# Mutations at the interface between a nanobody and a carrier domain

The target was a carrier domain-containing protein from Myxococcota.

Target sequence: MDRTKLLVFFHAEASEIAERDLGHATEDTLIADLGLDSLSVLELVGSLERELALELPTEALDGVETIGQLFDVIEARAPHARAS

Starting nanobody, numbered sequentially along the chain: QVQLVESGGGSVQAGGSLRLSCAASGSISSFKNMGWFRQAPGKEREGVAALSVILELTYYADSVKGRFTVSLDNAKNTVYLQMNSLKPEDTALYYCAAARGSSREVLDPEAYGYWGQGTQVTVSA

Predicted structure:
Amino acid sequence: MDRTKLLVFFHAEASEIAERDLGHATEDTLIADLGLDSLSVLELVGSLERELALELPTEALDGVETIGQLFDVIEARAPHARAS
Amino acid sequence: QVQLVESGGGSVQAGGSLRLSCAASGSISSFKNMGWFRQAPGKEREGVAALSVILELTYYADSVKGRFTVSLDNAKNTVYLQMNSLKPEDTALYYCAAARGSSREVLDPEAYGYWGQGTQVTVSA
């Protein structure tokens, strides 16, 4: 999993859903600090599930606070390892 | 309006190789997914290979895994399909397609809204 590309995708989707440029974000950024409401967060998770072809049920996201922690969960569940 | 133009089709003997190209008239970064589909006479259009434009993750139909490779060149707004070890069963009209939205079913033609006109690939025994 290329986490740099994953961050680019995350930021683009979050900005599109929020309808604003979210500015600079890193893996250390708290997801709650992005200013997304609960529905927007669910929409973002859904977009990730579709793009990565994986499941991110609510219990798998227990304890996830930062973007990097989300990516840890994604890597543990990803069926693909190849890109480019 | 973005247009997709395929090229590189032709006739080849079984075991041969071809490289298809799909040039987009605009930036491919506006798409989430791009892919290659094929349709043989009397058959339904089927997904062959696809990629996530941003993530560059690749997906293949079981029938082509290990033989075909999809790739992209963002600078040229072009997606490629390298087809090796070609079989007569690969004979079909090959289409390039693009989608602006993410889909769990990246090899499903219904997930794609932008289509090229197709390029013929014919593999003789």

All structures and outcomes described here were computed predictions, and none was measured.

## CDR1 and CDR3 beside target Arg50 and Glu51

The first mutant carried Asn33→Lys in the binder's CDR1; predicted target binding was greatly diminished. Asn33 had only grazed target Glu51, and the lysine mutant could not be placed reliably on the target. So faint a contact did not explain the loss, and the starting design remained the incumbent, the best design so far.

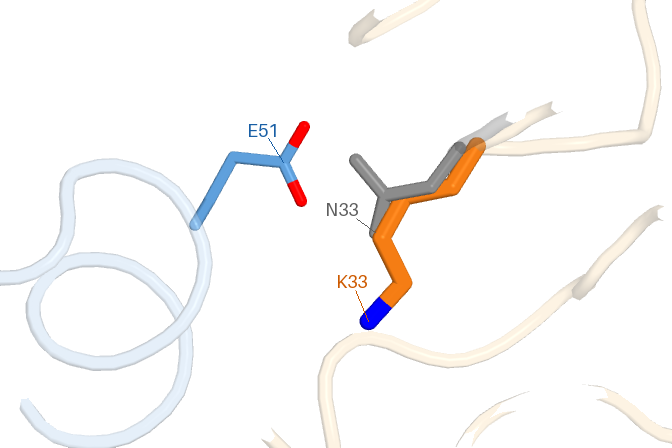
Asn33→Lys beside target Glu51, with the old side chain in gray, the new one in orange and target residues in blue. In every panel, a dashed line is a polar contact in that particular model; only those that persist from model to model count as bonds in the text.

Arg104→Lys in CDR3, compared with the incumbent, was predicted to enhance affinity. The arginine had hydrogen-bonded to the backbone of target Leu54, whereas the lysine merely brushed target Arg50. Binder Lys32 also lost its salt bridge to target Glu16, and binder Ser102 its packing against target Arg50 and Glu51. These losses left the gain unexplained, but Lys104 was carried forward.

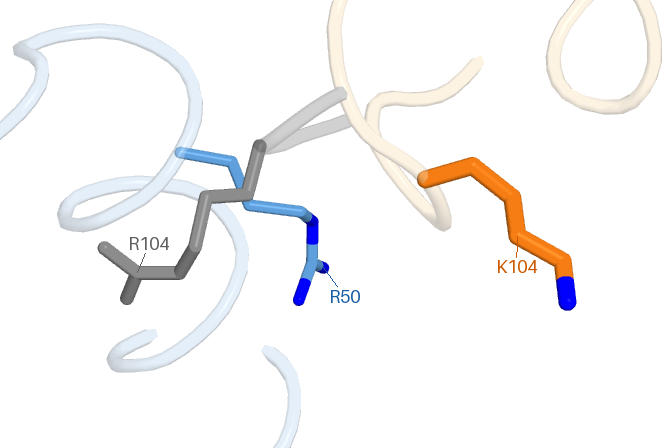
Arg104→Lys near target Arg50, with the old binder superimposed on the new pose.

## The face around target Phe9 and the flank of CDR3

The computed outcome of Lys32→Arg + Ile54→Ala was a large loss of target engagement. In CDR1, Lys32 had lain against target Phe9, Ala12 and Glu13, forming a salt bridge with the glutamate, while Ile54 in CDR2 had covered target Val8 and Phe9. The mutant had no dependable pose, so neither mutation could be singled out, and both were set aside.

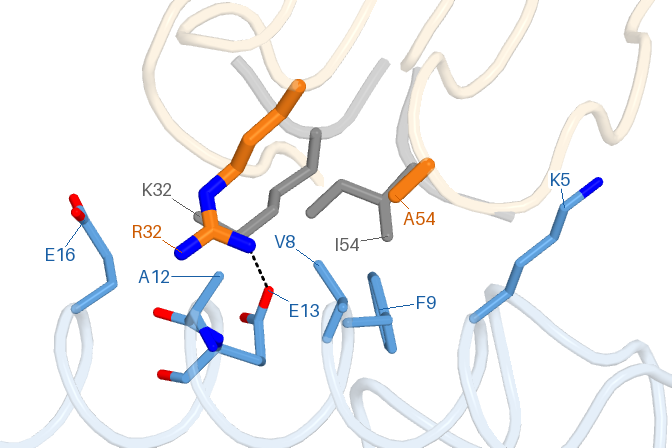
Lys32→Arg + Ile54→Ala with target Lys5, Val8, Phe9, Ala12, Glu13 and Glu16.

Adding Asp108→Glu + Glu110→Ala to the binder was expected to make binding weaker. Neither CDR3 residue had touched the target consistently, and the mutant's placement was uncertain. The contacts offered no explanation, and the incumbent stood.

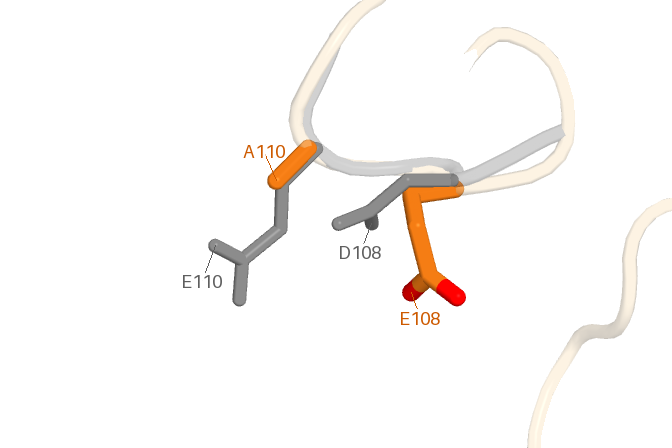
Asp108→Glu + Glu110→Ala superimposed on the earlier design's pose, with no target residue near enough to draw.

## CDR1 and CDR2 around target Glu51

The Tyr59→Trp mutant's affinity was estimated to be far lower than the incumbent's. Tyr59 in CDR2 had hydrogen-bonded to the backbone of target Glu51, and no reliable pose emerged with tryptophan. Removing the hydroxyl may have cost an anchor that nothing replaced in this background, and the mutant was discarded.

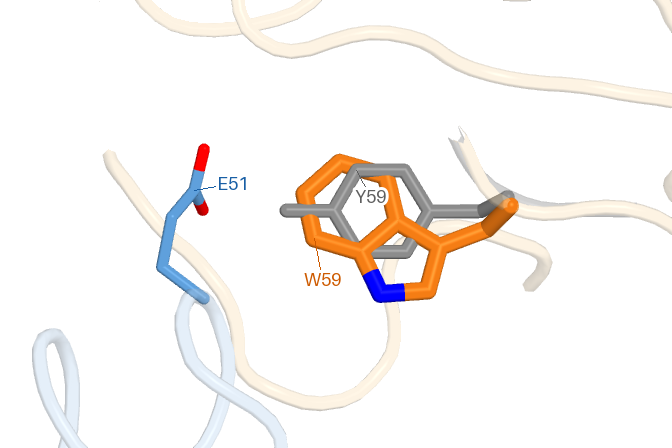
Tyr59→Trp beside target Glu51, with the mutant superimposed on the earlier design's pose.

With Lys32→Arg + Leu57→Tyr, modelled target binding was diminished. Lys32 had supplied its packing and its salt bridge to target Glu13, while Leu57 in CDR2 had only skimmed target Glu51 and Leu52. The new complex was too uncertain to show what either replacement did, and neither was retained.

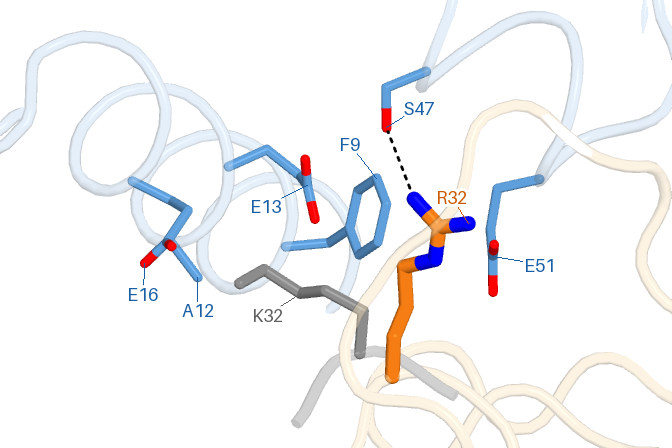
Lys32→Arg with target Phe9, Ala12, Glu13, Glu16, Ser47 and Glu51.

Asn33→Arg + Tyr59→Trp, compared with the incumbent, was predicted to enhance affinity. In the incumbent, Asn33 had hydrogen-bonded to target Glu51, and Tyr59 to that residue's backbone. The pose now shifted: Arg33 bonded to the backbone of target Arg50 and Glu51, and Trp59 rested against target Ala53 and His80. Binder Lys104 gained packing and a salt bridge with target Glu49, and binder Ser102 met target Arg50. In exchange, binder Lys32 lost its packing against target Phe9 and Glu13, and binder Ile54 left target Val8.

Since Trp59 alone had fared badly, its effect evidently depended on position 33. Arginine can donate several hydrogen bonds to the carbonyls exposed at a helix end, and it may have taken over the anchoring role of the tyrosine. Both mutations were carried forward.

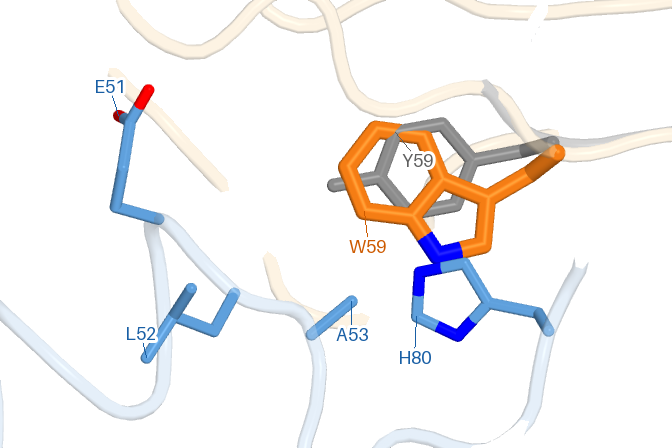
Tyr59→Trp among target Glu51, Leu52, Ala53 and His80, with the old binder superimposed on the new pose.

## Along the target's N-terminal helix

The computed outcome of Ile54→Ala for target engagement was an improvement. Both side chains lay against target Phe9, so the contacts alone did not account for the gain. A methyl group may have sufficed to meet the aromatic ring while fitting the shifted pose more easily than branched isoleucine. Ala54 joined the incumbent.

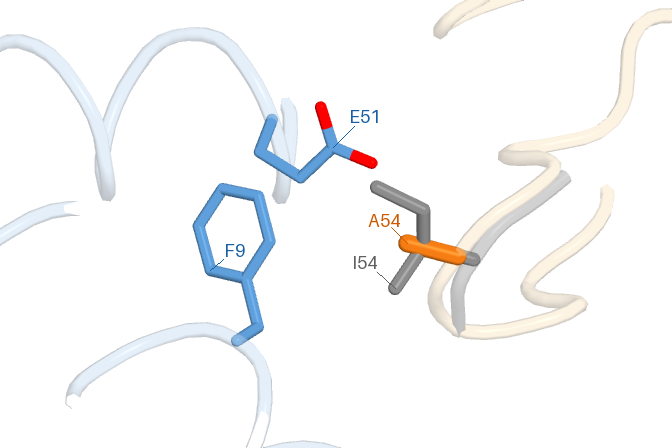
Ile54→Ala with target Phe9 and Glu51.

Adding Lys32→Arg + Gly101→Glu was expected to make binding tighter. Lys32 had formed a salt bridge with target Glu13, whereas Arg32 reached both Glu13 and Glu16, which lie about a helical turn apart. Position 101 in CDR3 made no lasting contact before or after, and binder Ser102 gained packing against target Glu51. The broad guanidinium group was a plausible source of the gain, but the mutations were not separated, and both were kept.

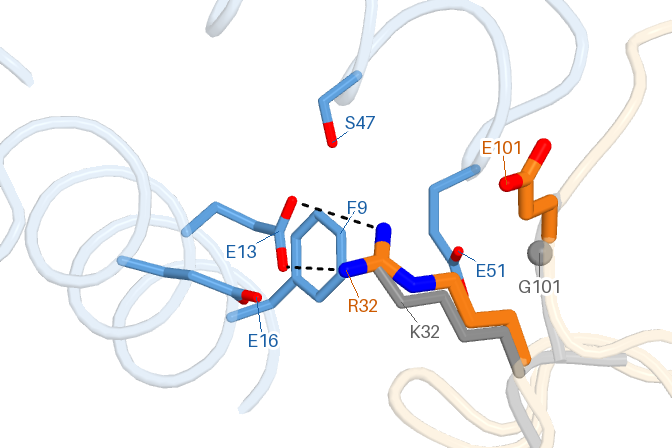
Lys32→Arg + Gly101→Glu with target Phe9, Glu13, Glu16, Ser47 and Glu51.

In the Leu55→Phe + Leu107→Glu mutant, predicted binding was sharply diminished. Phe55 in CDR2 touched the same target residues as the leucine, namely Lys5, Leu6, Phe9, Glu51 and Leu52, while Glu107 in CDR3 gave up a contact with target Ala83. Binder Arg32 gained a salt bridge to target Glu51, but binder Ser52 lost its hydrogen bond to that residue. Binder Ala54 and Lys104 also lost their packing against target Phe9 and Glu55, respectively. The larger ring may have displaced its neighbours, although Glu107 could also have contributed. The pair was rejected.

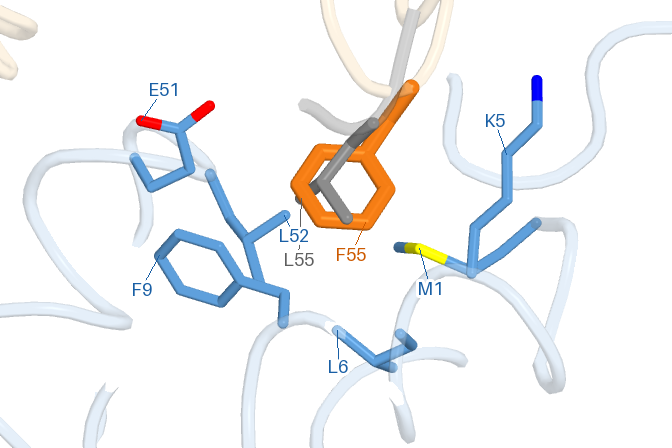
Leu55→Phe among target Met1, Lys5, Leu6, Phe9, Glu51 and Leu52.

## The target's acidic patch and C-terminal tail

Arg33→Asp + Glu105→Lys was predicted to reduce affinity greatly relative to the incumbent. The backbone hydrogen bonds made by Arg33 gave way to a carboxylate close to the similarly charged target Glu51. In CDR3, Glu105 had hydrogen-bonded to target Ser84, whereas Lys105 found no stable partner. Repulsion and lost hydrogen bonds probably both mattered, in unknown proportions, and neither mutation was kept.

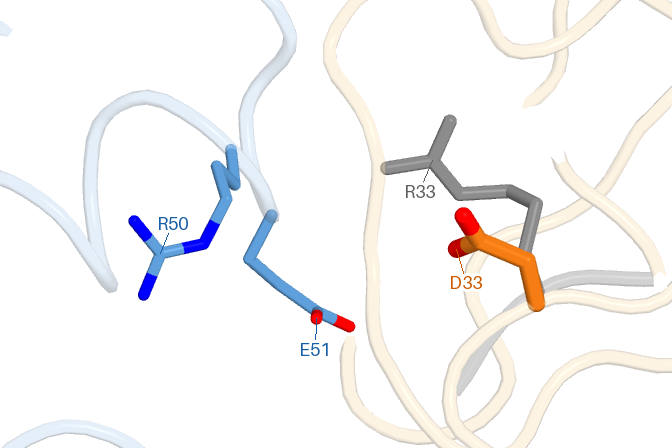
Arg33→Asp beside target Arg50 and Glu51.

For Lys104→Arg, the computed outcome was essentially no change in engagement. Lys104 had by now formed packing contacts and salt bridges with target Glu49 and Glu55. Arginine touched both, and target Arg50 as well, but retained only the bridge to Glu55. The added packing may have offset the lost ion pair, and lysine's earlier advantage did not recur in this background. Lys104 stayed.

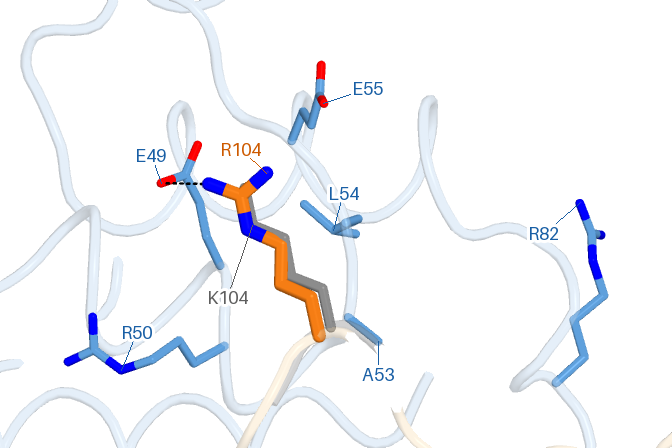
Lys104→Arg with target Glu49, Arg50, Ala53, Leu54, Glu55 and Arg82.

Adding Leu107→Met was expected to leave binding about the same. The leucine had leaned on target Ala83, while methionine made no persistent contact, which suggested that this peripheral interaction contributed little. The incumbent was unchanged.

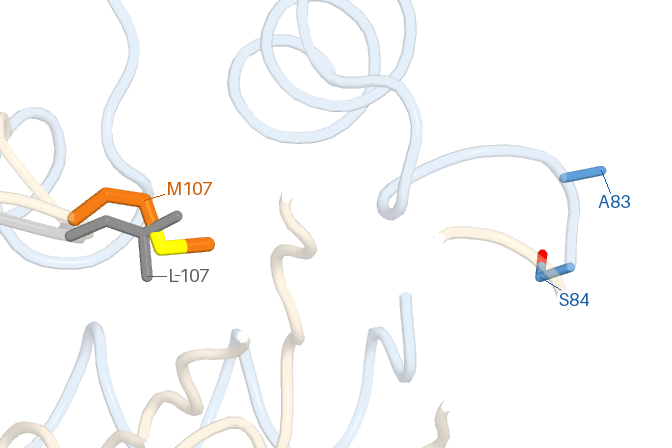
Leu107→Met near target Ala83 and Ser84.

The affinity of the Val106→Asp + Leu107→Ser mutant was estimated to be far below the incumbent's. Val106 had made glancing contact with target Ala53 and Ala83. Asp106 instead lay against target Arg82 and formed a salt bridge with it, binder Trp59 also reached Arg82, and Ser107 lost the contact with Ala83. These changes did not readily explain so large a loss. Making both hydrophobic residues polar may have disturbed CDR3 itself, and the pair was dropped.

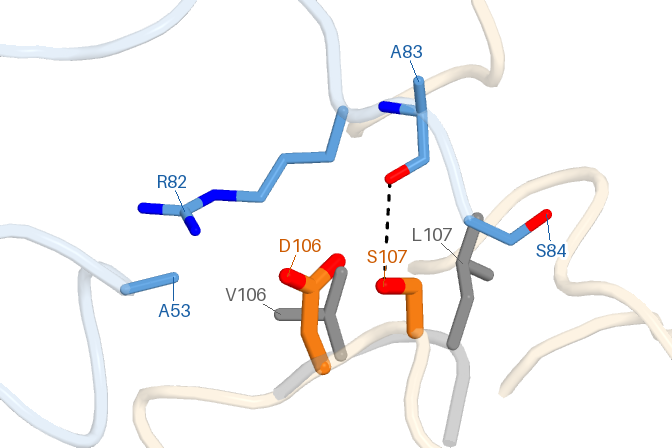
Val106→Asp + Leu107→Ser with target Ala53, Arg82, Ala83 and Ser84.

## The surface around target Leu52 and Ala53

The next mutant carried Trp59→Tyr; modelled binding was greatly diminished. Tryptophan had covered target Leu52 and Ala53, whereas tyrosine kept the packing against Ala53 and hydrogen-bonded to the backbone of Leu52. With binder Arg33 present, the broad indole surface appeared to be worth more than that hydrogen bond, reversing the preference seen alongside Asn33. Trp59 was retained.

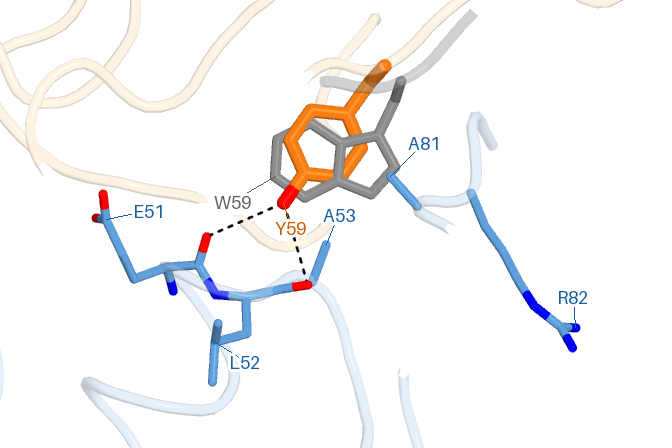
Trp59→Tyr with target Glu51, Leu52, Ala53, Ala81 and Arg82.

Leu57→Ile, compared with the incumbent, was predicted to preserve affinity. Both isomers touched target Met1, and isoleucine also reached target Ala81. This position seemed to tolerate either aliphatic shape, and Leu57 remained.

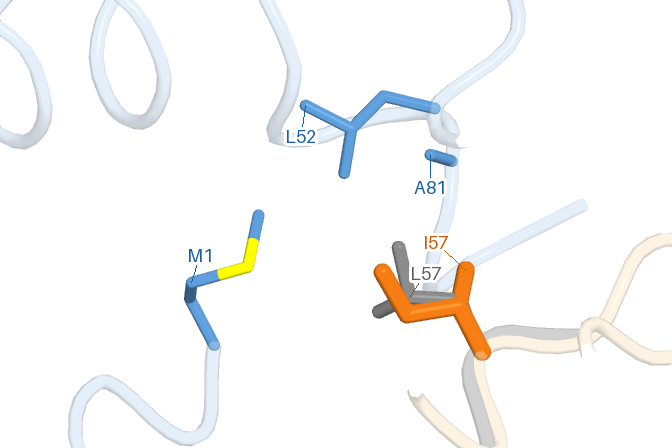
Leu57→Ile with target Met1, Leu52 and Ala81.

The computed outcome of Trp59→Tyr + Lys104→Arg was a large loss of engagement. Tyr59 again traded packing against target Leu52 for a backbone hydrogen bond. Arg104 lost the salt bridge to target Glu49 while keeping that to Glu55, and binder Ala54 parted from target Phe9. Given the two single mutants, the tyrosine was the likely cause. The incumbent stood.

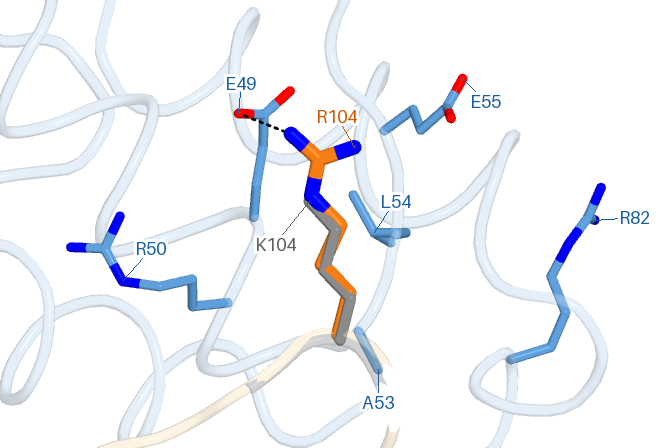
Lys104→Arg among target Glu49, Arg50, Ala53, Leu54, Glu55 and Arg82.

## CDR2 between target Phe9 and Glu51

Adding Ser52→Asn + Asp108→Ser was expected to make binding much weaker. Ser52 had hydrogen-bonded to target Glu51; Asn52 pressed against that residue and bonded to both its side chain and its backbone, while binder Arg32 gained a salt bridge to it. However, binder Ala54 and Leu55 both lost target Phe9, and Leu55 also lost Glu51. Position 108 had no consistent contact in either form. The longer asparagine may have prised the hydrophobic contacts apart, although its effect was not isolated. Neither mutation was kept.

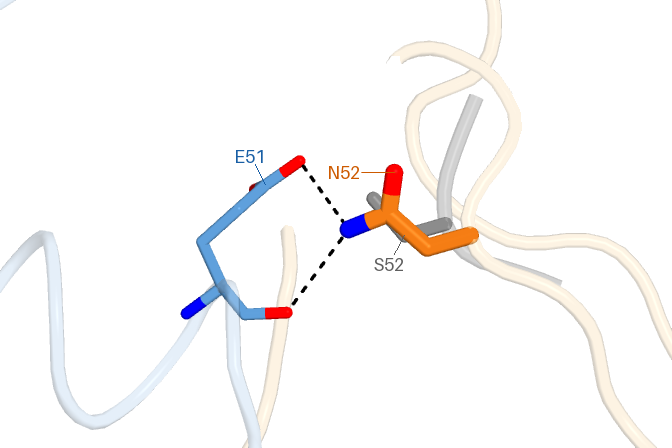
Ser52→Asn beside target Glu51.

The Ala54→Gly mutant's affinity was estimated to be lower than the incumbent's. Alanine had rested on target Phe9, whereas glycine only grazed target Lys5, and binder Leu55 lost its packing against target Leu52. Removing the methyl group probably sacrificed useful surface and may have loosened the loop, so Ala54 was retained.

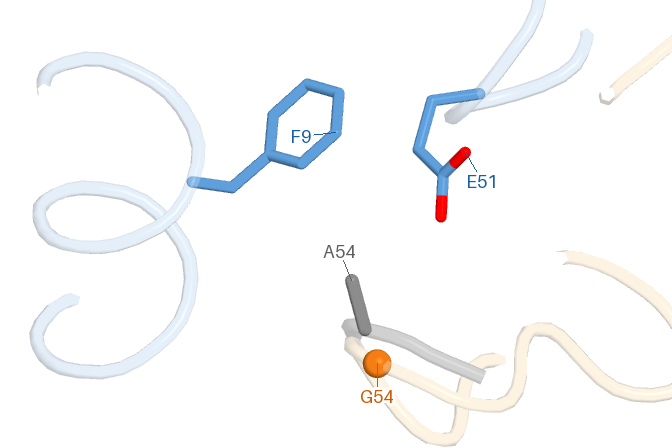
Ala54→Gly with target Phe9 and Glu51.

## The interface as a whole

The best design overall carried Lys32→Arg + Asn33→Arg + Ile54→Ala + Tyr59→Trp + Gly101→Glu + Arg104→Lys. Its predicted binding was far better than that of the starting nanobody, and its interface was modelled with confidence.

Final sequence: QVQLVESGGGSVQAGGSLRLSCAASGSISSFRRMGWFRQAPGKEREGVAALSVALELTWYADSVKGRFTVSLDNAKNTVYLQMNSLKPEDTALYYCAAARESSKEVLDPEAYGYWGQGTQVTVSA

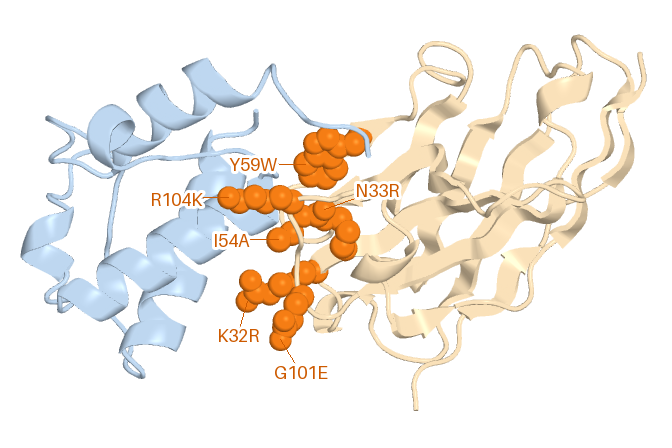
The whole final complex, with the target in pale blue, the binder in pale orange and side chains that differ from the start as orange spheres.

The predictions favored a compact hydrophobic centre in CDR2, with binder Ala54 on target Phe9 and binder Leu55 lodged among target Lys5, Leu6, Phe9, Glu51 and Leu52. Alanine was preferred to both isoleucine and glycine at position 54, and the small binder Ser52 supplied a hydrogen bond to target Glu51. They also favored binder Arg33 and Trp59 together, the arginine holding the backbone of target Arg50 and Glu51 and the indole covering target Leu52 and Ala53.

Around this centre, the favored design matched the target's charges. Binder Arg32 faced target Glu13 and Glu16, the unmutated binder Glu56 paired with target Lys5, and either lysine or arginine served at position 104 beside target Glu49 and Glu55. Binder positions 57 and 107 tolerated conservative hydrophobic replacements.

The predictions disfavored Lys33 in the starting binder, Trp59 without Arg33, and a return to Tyr59 once Arg33 was present. On the less certain evidence of double mutants, they also argued against extra bulk at positions 52 and 55, an acid at 33, and polar residues at 106 and 107. Mutants that gained a hydrogen bond or salt bridge while surrendering the hydrophobic packing of the best design were consistently predicted to bind more weakly.